Editing a nanobody against a bacterial GATA-type domain-containing protein

The target, possibly one domain of a larger protein, had this sequence: MCWGIECNNGWYELLSSVCWRIFQHEKNIADRVRIRNENNKENDQSDLEYIPVKFDQIKEKFGGLRIYYSGGDDYVEGVVGMAEEYSYKVCEVCGNSGKPNKGGWITTLCNNCRNKDEKWIPPEFPG

The starting nanobody had this sequence: QVQLQESGGGLVQAGGSLRLSCAASGTTDYIFYTGWYRQAPGKEREFVATIFSYDLTIYADSVKGRFTISRDNAKNTVYLQMNSLKPEDTAVYYCAVYITGLASPDDTANYWGQGTQVTVSS

Predicted complex (target, then binder):
Amino acid sequence: MCWGIECNNGWYELLSSVCWRIFQHEKNIADRVRIRNENNKENDQSDLEYIPVKFDQIKEKFGGLRIYYSGGDDYVEGVVGMAEEYSYKVCEVCGNSGKPNKGGWITTLCNNCRNKDEKWIPPEFPG
Amino acid sequence: QVQLQESGGGLVQAGGSLRLSCAASGTTDYIFYTGWYRQAPGKEREFVATIFSYDLTIYADSVKGRFTISRDNAKNTVYLQMNSLKPEDTAVYYCAVYITGLASPDDTANYWGQGTQVTVSS
Repeated sequence: MCWGIECNNGWYELLSSVCWRIFQHEKNIADRVRIRNENNKENDQSDLEYIPVKFDQIKEKFGGLRIYYSGGDDYVEGVVGMAEEYSYKVCEVCGNSGKPNKGGWITTLCNNCRNKDEKWIPPEFPG
Repeated sequence: QVQLQESGGGLVQAGGSLRLSCAASGTTDYIFYTGWYRQAPGKEREFVATIFSYDLTIYADSVKGRFTISRDNAKNTVYLQMNSLKPEDTAVYYCAVYITGLASPDDTANYWGQGTQVTVSS
């Protein structure tokens, strides 16, 4: 069974930022290693041991974004952790300011989307 | 700057298969996702499938289990394998890319292909 994204589209811009930051971080590591090798210079051990991120699953759990991955480092952990924390302030449906409900099945929604019931919204056409 | 070329459409009998391709050319900025959308005559354009960076995927409920989106980075091409096709899948299929990570955090752009016709006969 293929793993994928199992959350609504209100968090996709948050996920875009996560992926962009991880991409830049990994490119910087790879560039450092390449440049130092080309100049016959020693590399930091952490750069040599770095394993690129592989996402296993991205989903909603108890009203929050959950990002499961392997590889990475403390930088990636910080980026993912911040995104997961911030998701509790972002409506999962529309991406506007939101908050978790209390009790029962927990979701993070704005008032408008909560009143209209949940509906999956695919990635929109950016303008 | 970015051009998208869809291909692989055509006429096929119900139950058949087609493979759509979306080849990107031009600037090589970071593509966050590539999506397939479709529009039947007289209907609104609807989402079909998306592949994100790091190969994460999302499918519309109507195509889950029948369609598979994939990417070949060497060819800069995204594919939509469509199996078990139904007459209701008849539409013009468009690919679109979302590019991000330019000079500004808000500096994003999208580009659309011209569309490829898929016709599923009973």

The site combined a largely hydrophobic helical face (target Y12, L15, S16, C19, W20, I22 and F23), strand residues F55 and I58, an N-terminal loop, and a tail from W120 to G127. Numbering is sequential along each chain. All structures and binding effects came from computation, not measurement. Each design was built on and compared with the best so far, called the reference.

Design 1 combined Y33T in CDR1 with Y54F and D55G in CDR2, and scored below the starting nanobody. Binder Y33 had hydrogen-bonded to the backbone of target E124, and binder Y54 to target E26, while binder D55 had no steady partner. The variant could not be placed reliably, and no single edit could be blamed.

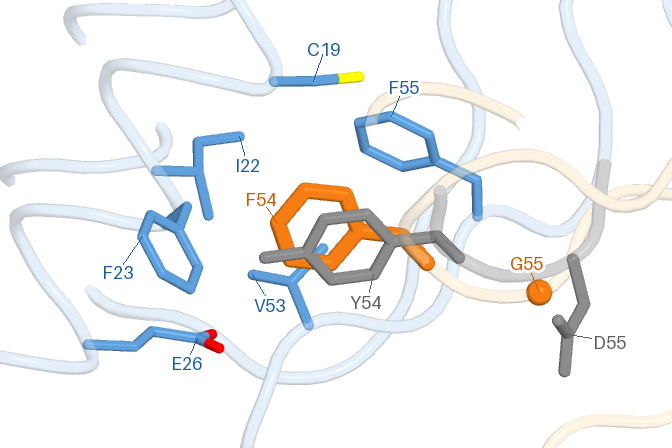
Y54F and D55G are shown with target C19, E26 and F55, with old side chains gray, new ones orange and target residues blue. Dashes in these pictures mark polar contacts in a single prediction; the text counts only contacts that most of the models share.

Design 2, with Y54P in CDR2 and A109Y and N110K in CDR3, scored far below the reference. Binder Y54 had rested on target C19 and F55, and binder N110 had hydrogen-bonded to the backbone of target P126. The binding geometry became uncertain. Proline removes the aromatic ring and constrains the loop, either of which may have contributed.

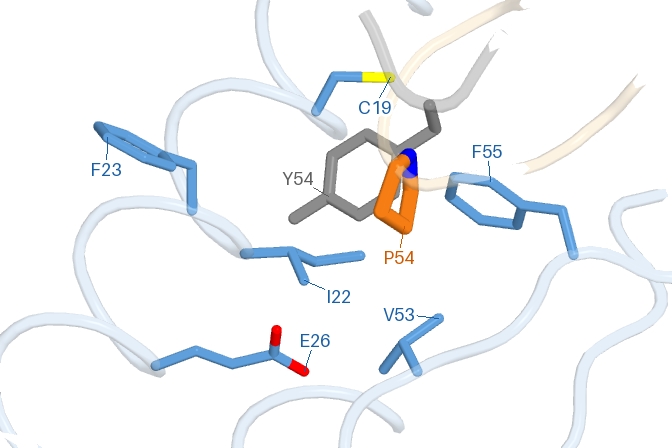
Y54P is shown with target C19, F23, E26 and F55.

Design 3 carried T50E in CDR2 with Y98E and N110Q in CDR3, and predicted binding was greatly reduced. Binder T50 had grazed target P123, and binder Y98 had leaned on target P126. No dependable arrangement emerged. Two new carboxylates near a tail containing target E124 may have been unfavorable.

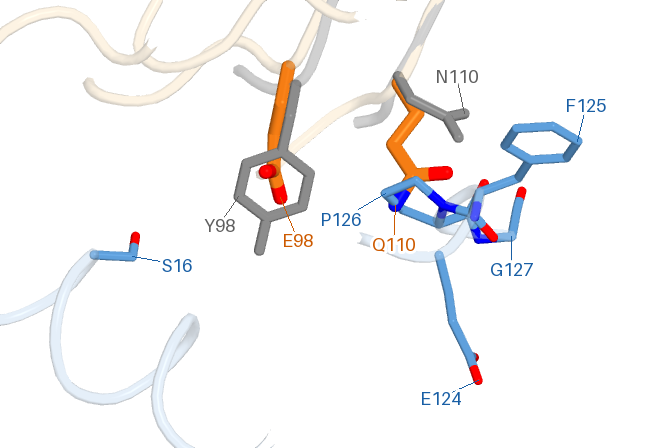
Y98E and N110Q are overlaid on the reference pose with target E124 through G127.

Design 4 made Y30S, Y54F and I58F, and was predicted to stabilize the complex. The nanobody shifted on the target. Binder F54 lacked the hydroxyl that had bonded to target E26, but now also reached target I22, F23 and V53, a nonpolar patch suited to a phenyl ring. Binder F58 kept target I5 and Y12 and exchanged W120 for L15. The small binder S30 only brushed target F23, while binder F32 took over packing against target W20 and F23. The edits shared the credit, and all three entered the new reference.

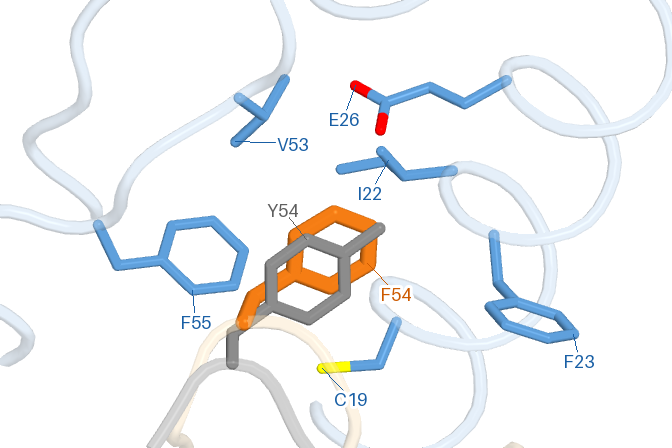
Y54F is shown with target C19, I22, F23, V53 and F55.

Design 5 introduced S30R, D55G and T108P, and was expected to be a much weaker binder. Binder S30, D55 and T108 had only skimmed target F23, W3 and W20, respectively. Those light contacts did not explain the result, and the variant had no trustworthy placement.

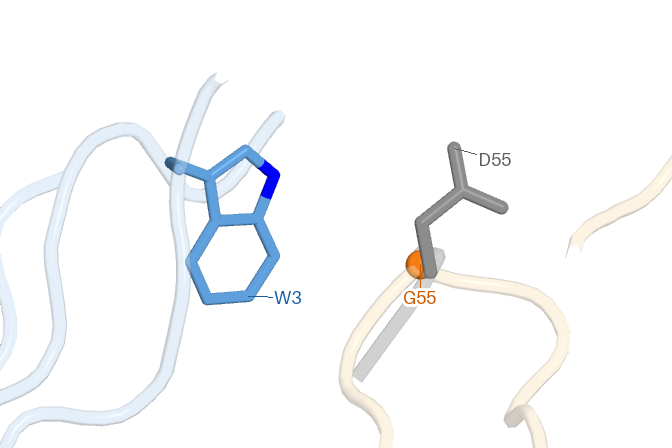
D55G is overlaid on the reference pose with target W3.

Design 6 tested N110I alone, and predicted binding was essentially unchanged. Binder N110 had lain against target P126, whereas isoleucine lay against target F125. One tail contact apparently substituted for another, and the edit was not kept.

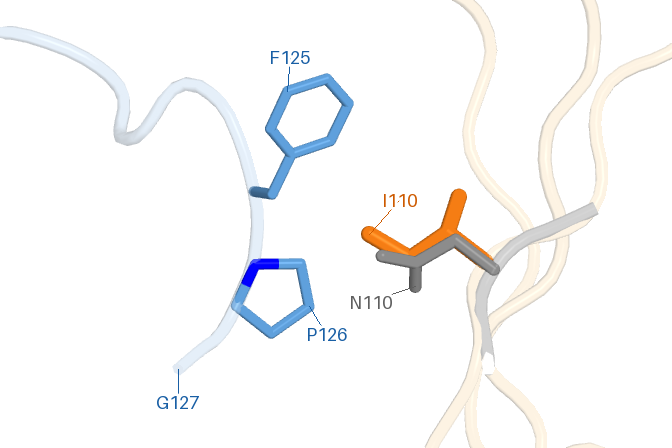
N110I is shown with target F125, P126 and G127.

Design 7, combining S30A, F58H and Y98V, scored well below the reference. Binder F58 had nestled among target I5, Y12 and L15, and binder Y98 had met target W20. The complex was not modelled with confidence. Histidine is more polar than phenylalanine and may have suited that hydrophobic cluster poorly, although the edit was not isolated.

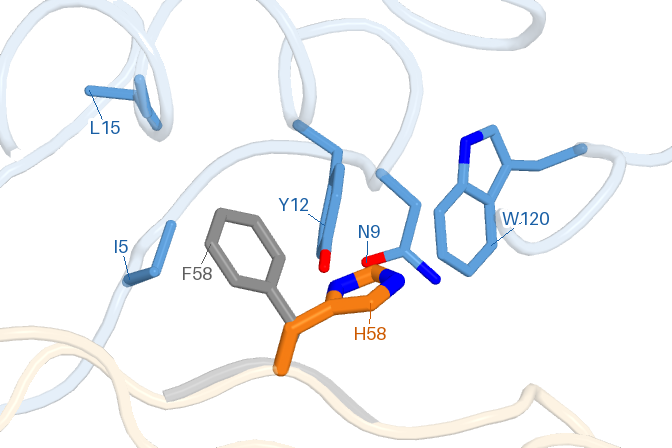
F58H is overlaid on the reference pose with target I5, Y12 and L15.

Design 8 brought together S53K, F54T and N110D, which were predicted to destabilize the complex severely. Binder S53 had touched target F23, beside the broad patch covered by binder F54. The new geometry was unresolved, but a small, polar threonine probably could not replace that ring.

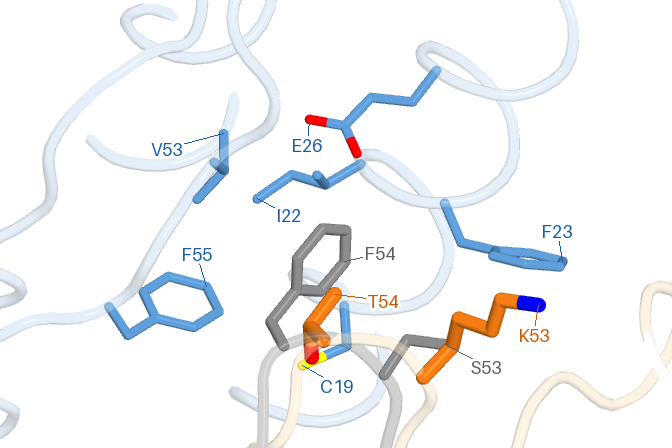
F54T and S53K are shown with target C19, I22, F23 and F55.

Design 9 made I31V, F32L and F52V, and predicted binding fell sharply. Binder F32 had covered target C19, W20 and F23, and binder F52 had covered target Y12 and S16. No convincing pose remained. All three replacements were hydrophobic but smaller, suggesting that the helix needed size or aromatic shape as well.

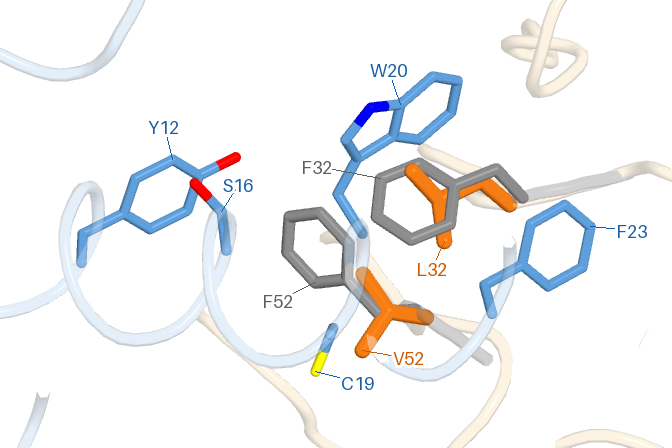
F32L and F52V are overlaid on the reference pose with target Y12, S16, C19, W20 and F23.

Design 10 changed CDR2 through T50A, L56R and F58V, and scored far below the reference. Binder L56 had sat among target W3, I5, L15 and C19, next to binder F58. The variant's placement was uncertain. Putting a charge into this nonpolar region while shrinking its neighbor was a plausible cause.

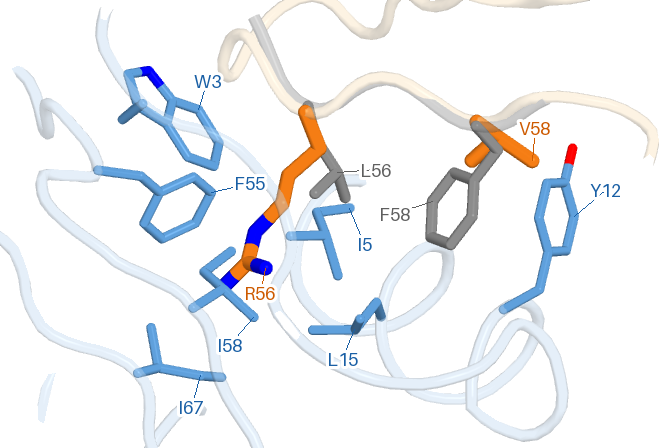
L56R and F58V are overlaid on the reference pose with target W3, I5, Y12 and L15.

Design 11 combined S53Y, D55G and N110K, and predicted binding was improved. Binder Y53 kept the contact with target F23, now offering a ring that could pack against it. Binder G55 lightly touched target M1 and C2 instead of W3, and its flexibility may have eased the CDR2 turn. Binder K110 lost the contact with target P126 and found no steady partner. D55G and N110K had both appeared in lower-scoring designs, so those results had not ruled them out. All three edits were carried forward.

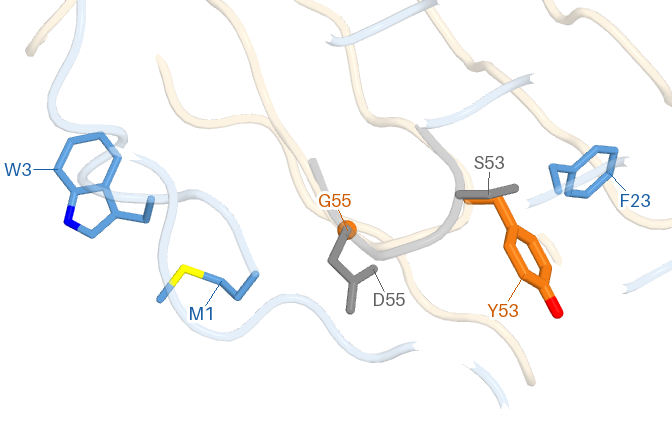
S53Y and D55G are shown with target M1, W3 and F23.

Design 12, the single edit Y98L, scored about level with the reference. Binder Y98 had contacted target W20, while leucine contacted target F125. The two hydrophobic contacts seemed comparable, and tyrosine stayed.

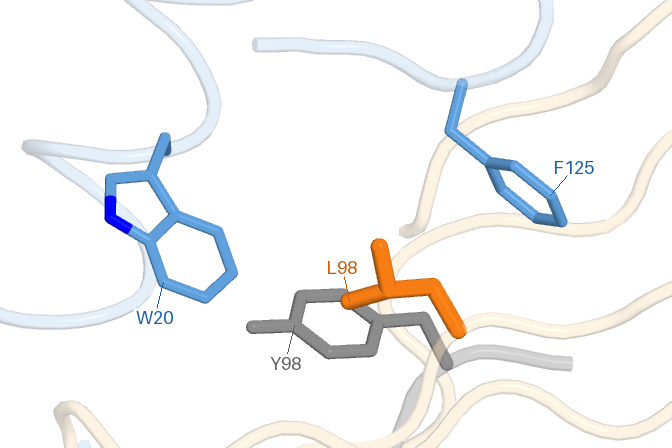
Y98L is shown with target W20 and F125.

Design 13 carried L56F, F58Y and L102K, and was expected to be a far weaker binder. Binder F56 added target I5 and L15 to its partners, binder Y58 traded target L15 for N9, and binder K102 gained a backbone hydrogen bond with target K27. However, binder D61 and K64 lost hydrogen bonds to target N9, and binder Y98 left target W20. The larger CDR2 side chains may have crowded the site, though the contacts did not clearly account for so large a drop.

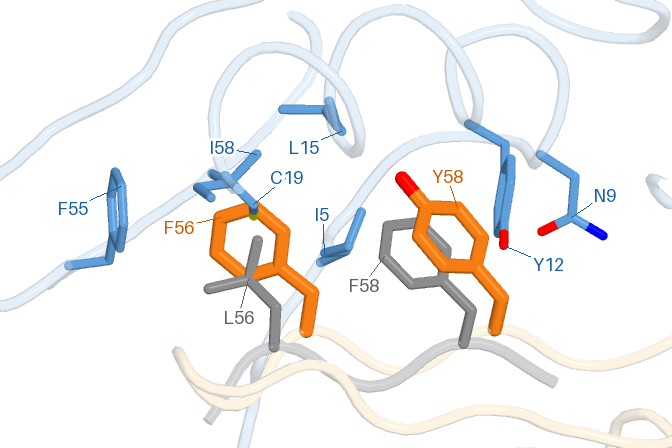
L56F and F58Y are shown with target I5, N9, Y12 and L15.

Design 14 tested F54L alone, which was predicted to destabilize the complex. Leucine kept target I22 and F55 and gained V53, but lost C19 and F23. Binder F58 also lost target I5, and a new hydrogen bond from binder Y53 to target E26 did not compensate. The flat phenyl ring probably spanned this patch better than a branched side chain.

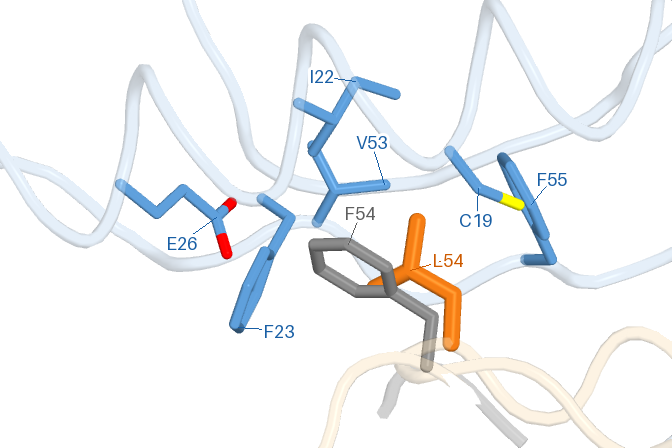
F54L is shown with target C19, I22, F23, V53 and F55.

Design 15 made only Y33T and scored above the reference. Binder Y33 had by now only a glancing contact with target Y12. Threonine hydrogen-bonded to the backbone of target P126 and fitted against P126 and G127, while binder framework residue Y37 gained hydrogen bonds to the backbone of target P123 and F125. The smaller side chain probably let the tail settle closer, outweighing a lost bond between binder D61 and target N9. This became the reference, which now held every edit of design 1 in a different sequence context.

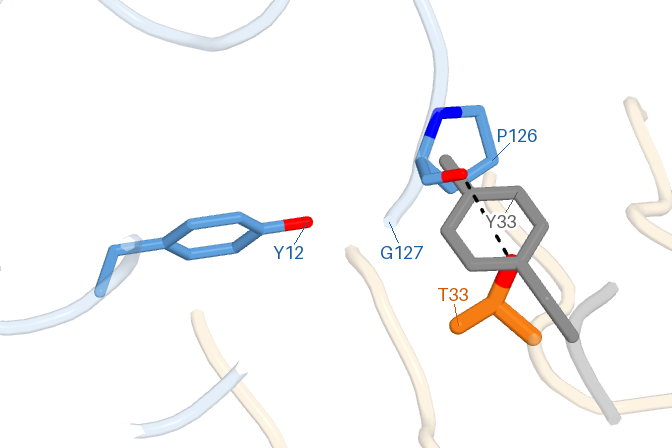
Y33T is shown with target Y12, P126 and G127.

Design 16 applied Y98L to this reference, and predicted binding barely changed. Binder Y98 had touched target W20 and F125, whereas leucine retained only F125. The W20 contact appeared dispensable at this position, and the edit was not adopted.

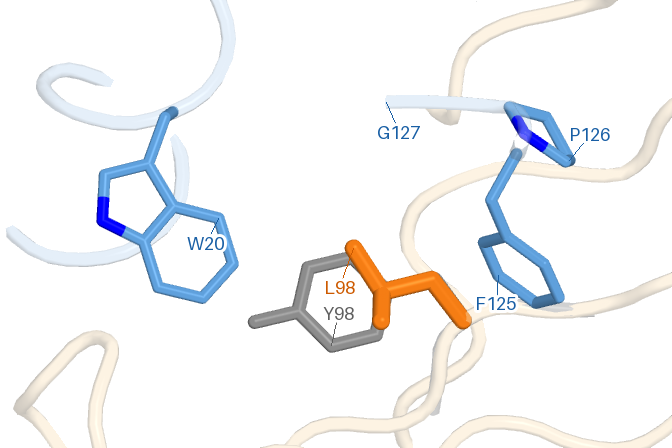
Y98L is shown with target W20, F125, P126 and G127.

Design 15 was the best overall, carrying Y30S, Y33T, S53Y, Y54F, D55G, I58F and N110K. It scored far above the start, although its predicted interface was only moderately confident. Its sequence was: QVQLQESGGGLVQAGGSLRLSCAASGTTDSIFTTGWYRQAPGKEREFVATIFYFGLTFYADSVKGRFTISRDNAKNTVYLQMNSLKPEDTAVYYCAVYITGLASPDDTAKYWGQGTQVTVSS

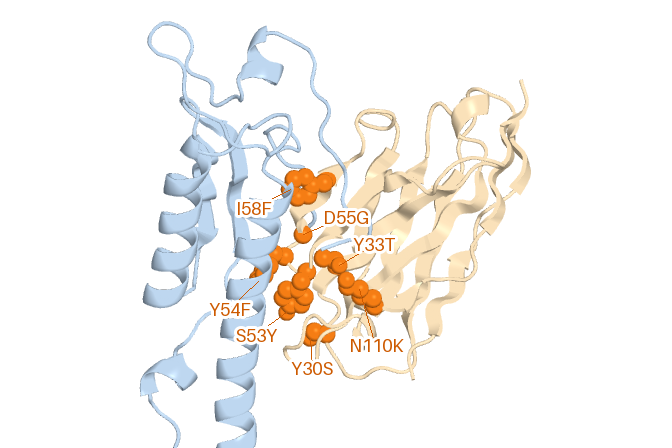
The whole final complex is shown with the target pale blue, the binder pale orange and the side chains that differ from the start as orange spheres.

Against this target, the predictions favored aromatic coverage of the helical face: binder F32 on target C19, W20 and F23, binder F52 on target Y12 and S16, binder F54 on target C19, I22, F23 and F55, and binder F58 on target I5, Y12 and L15. At the tail they favored a small hydrogen-bonding threonine at binder position 33, with framework Y37, F47 and W112 holding the neighboring stretch. The best design also used binder G55 and T57 to make backbone hydrogen bonds with target W3. Binder position 98 tolerated leucine, and position 110 tolerated isoleucine. The predictions disfavored shrinking F54 and, less certainly because those edits came in groups, shrinking the other core rings, making position 58 more polar, or putting charge or extra bulk at position 56.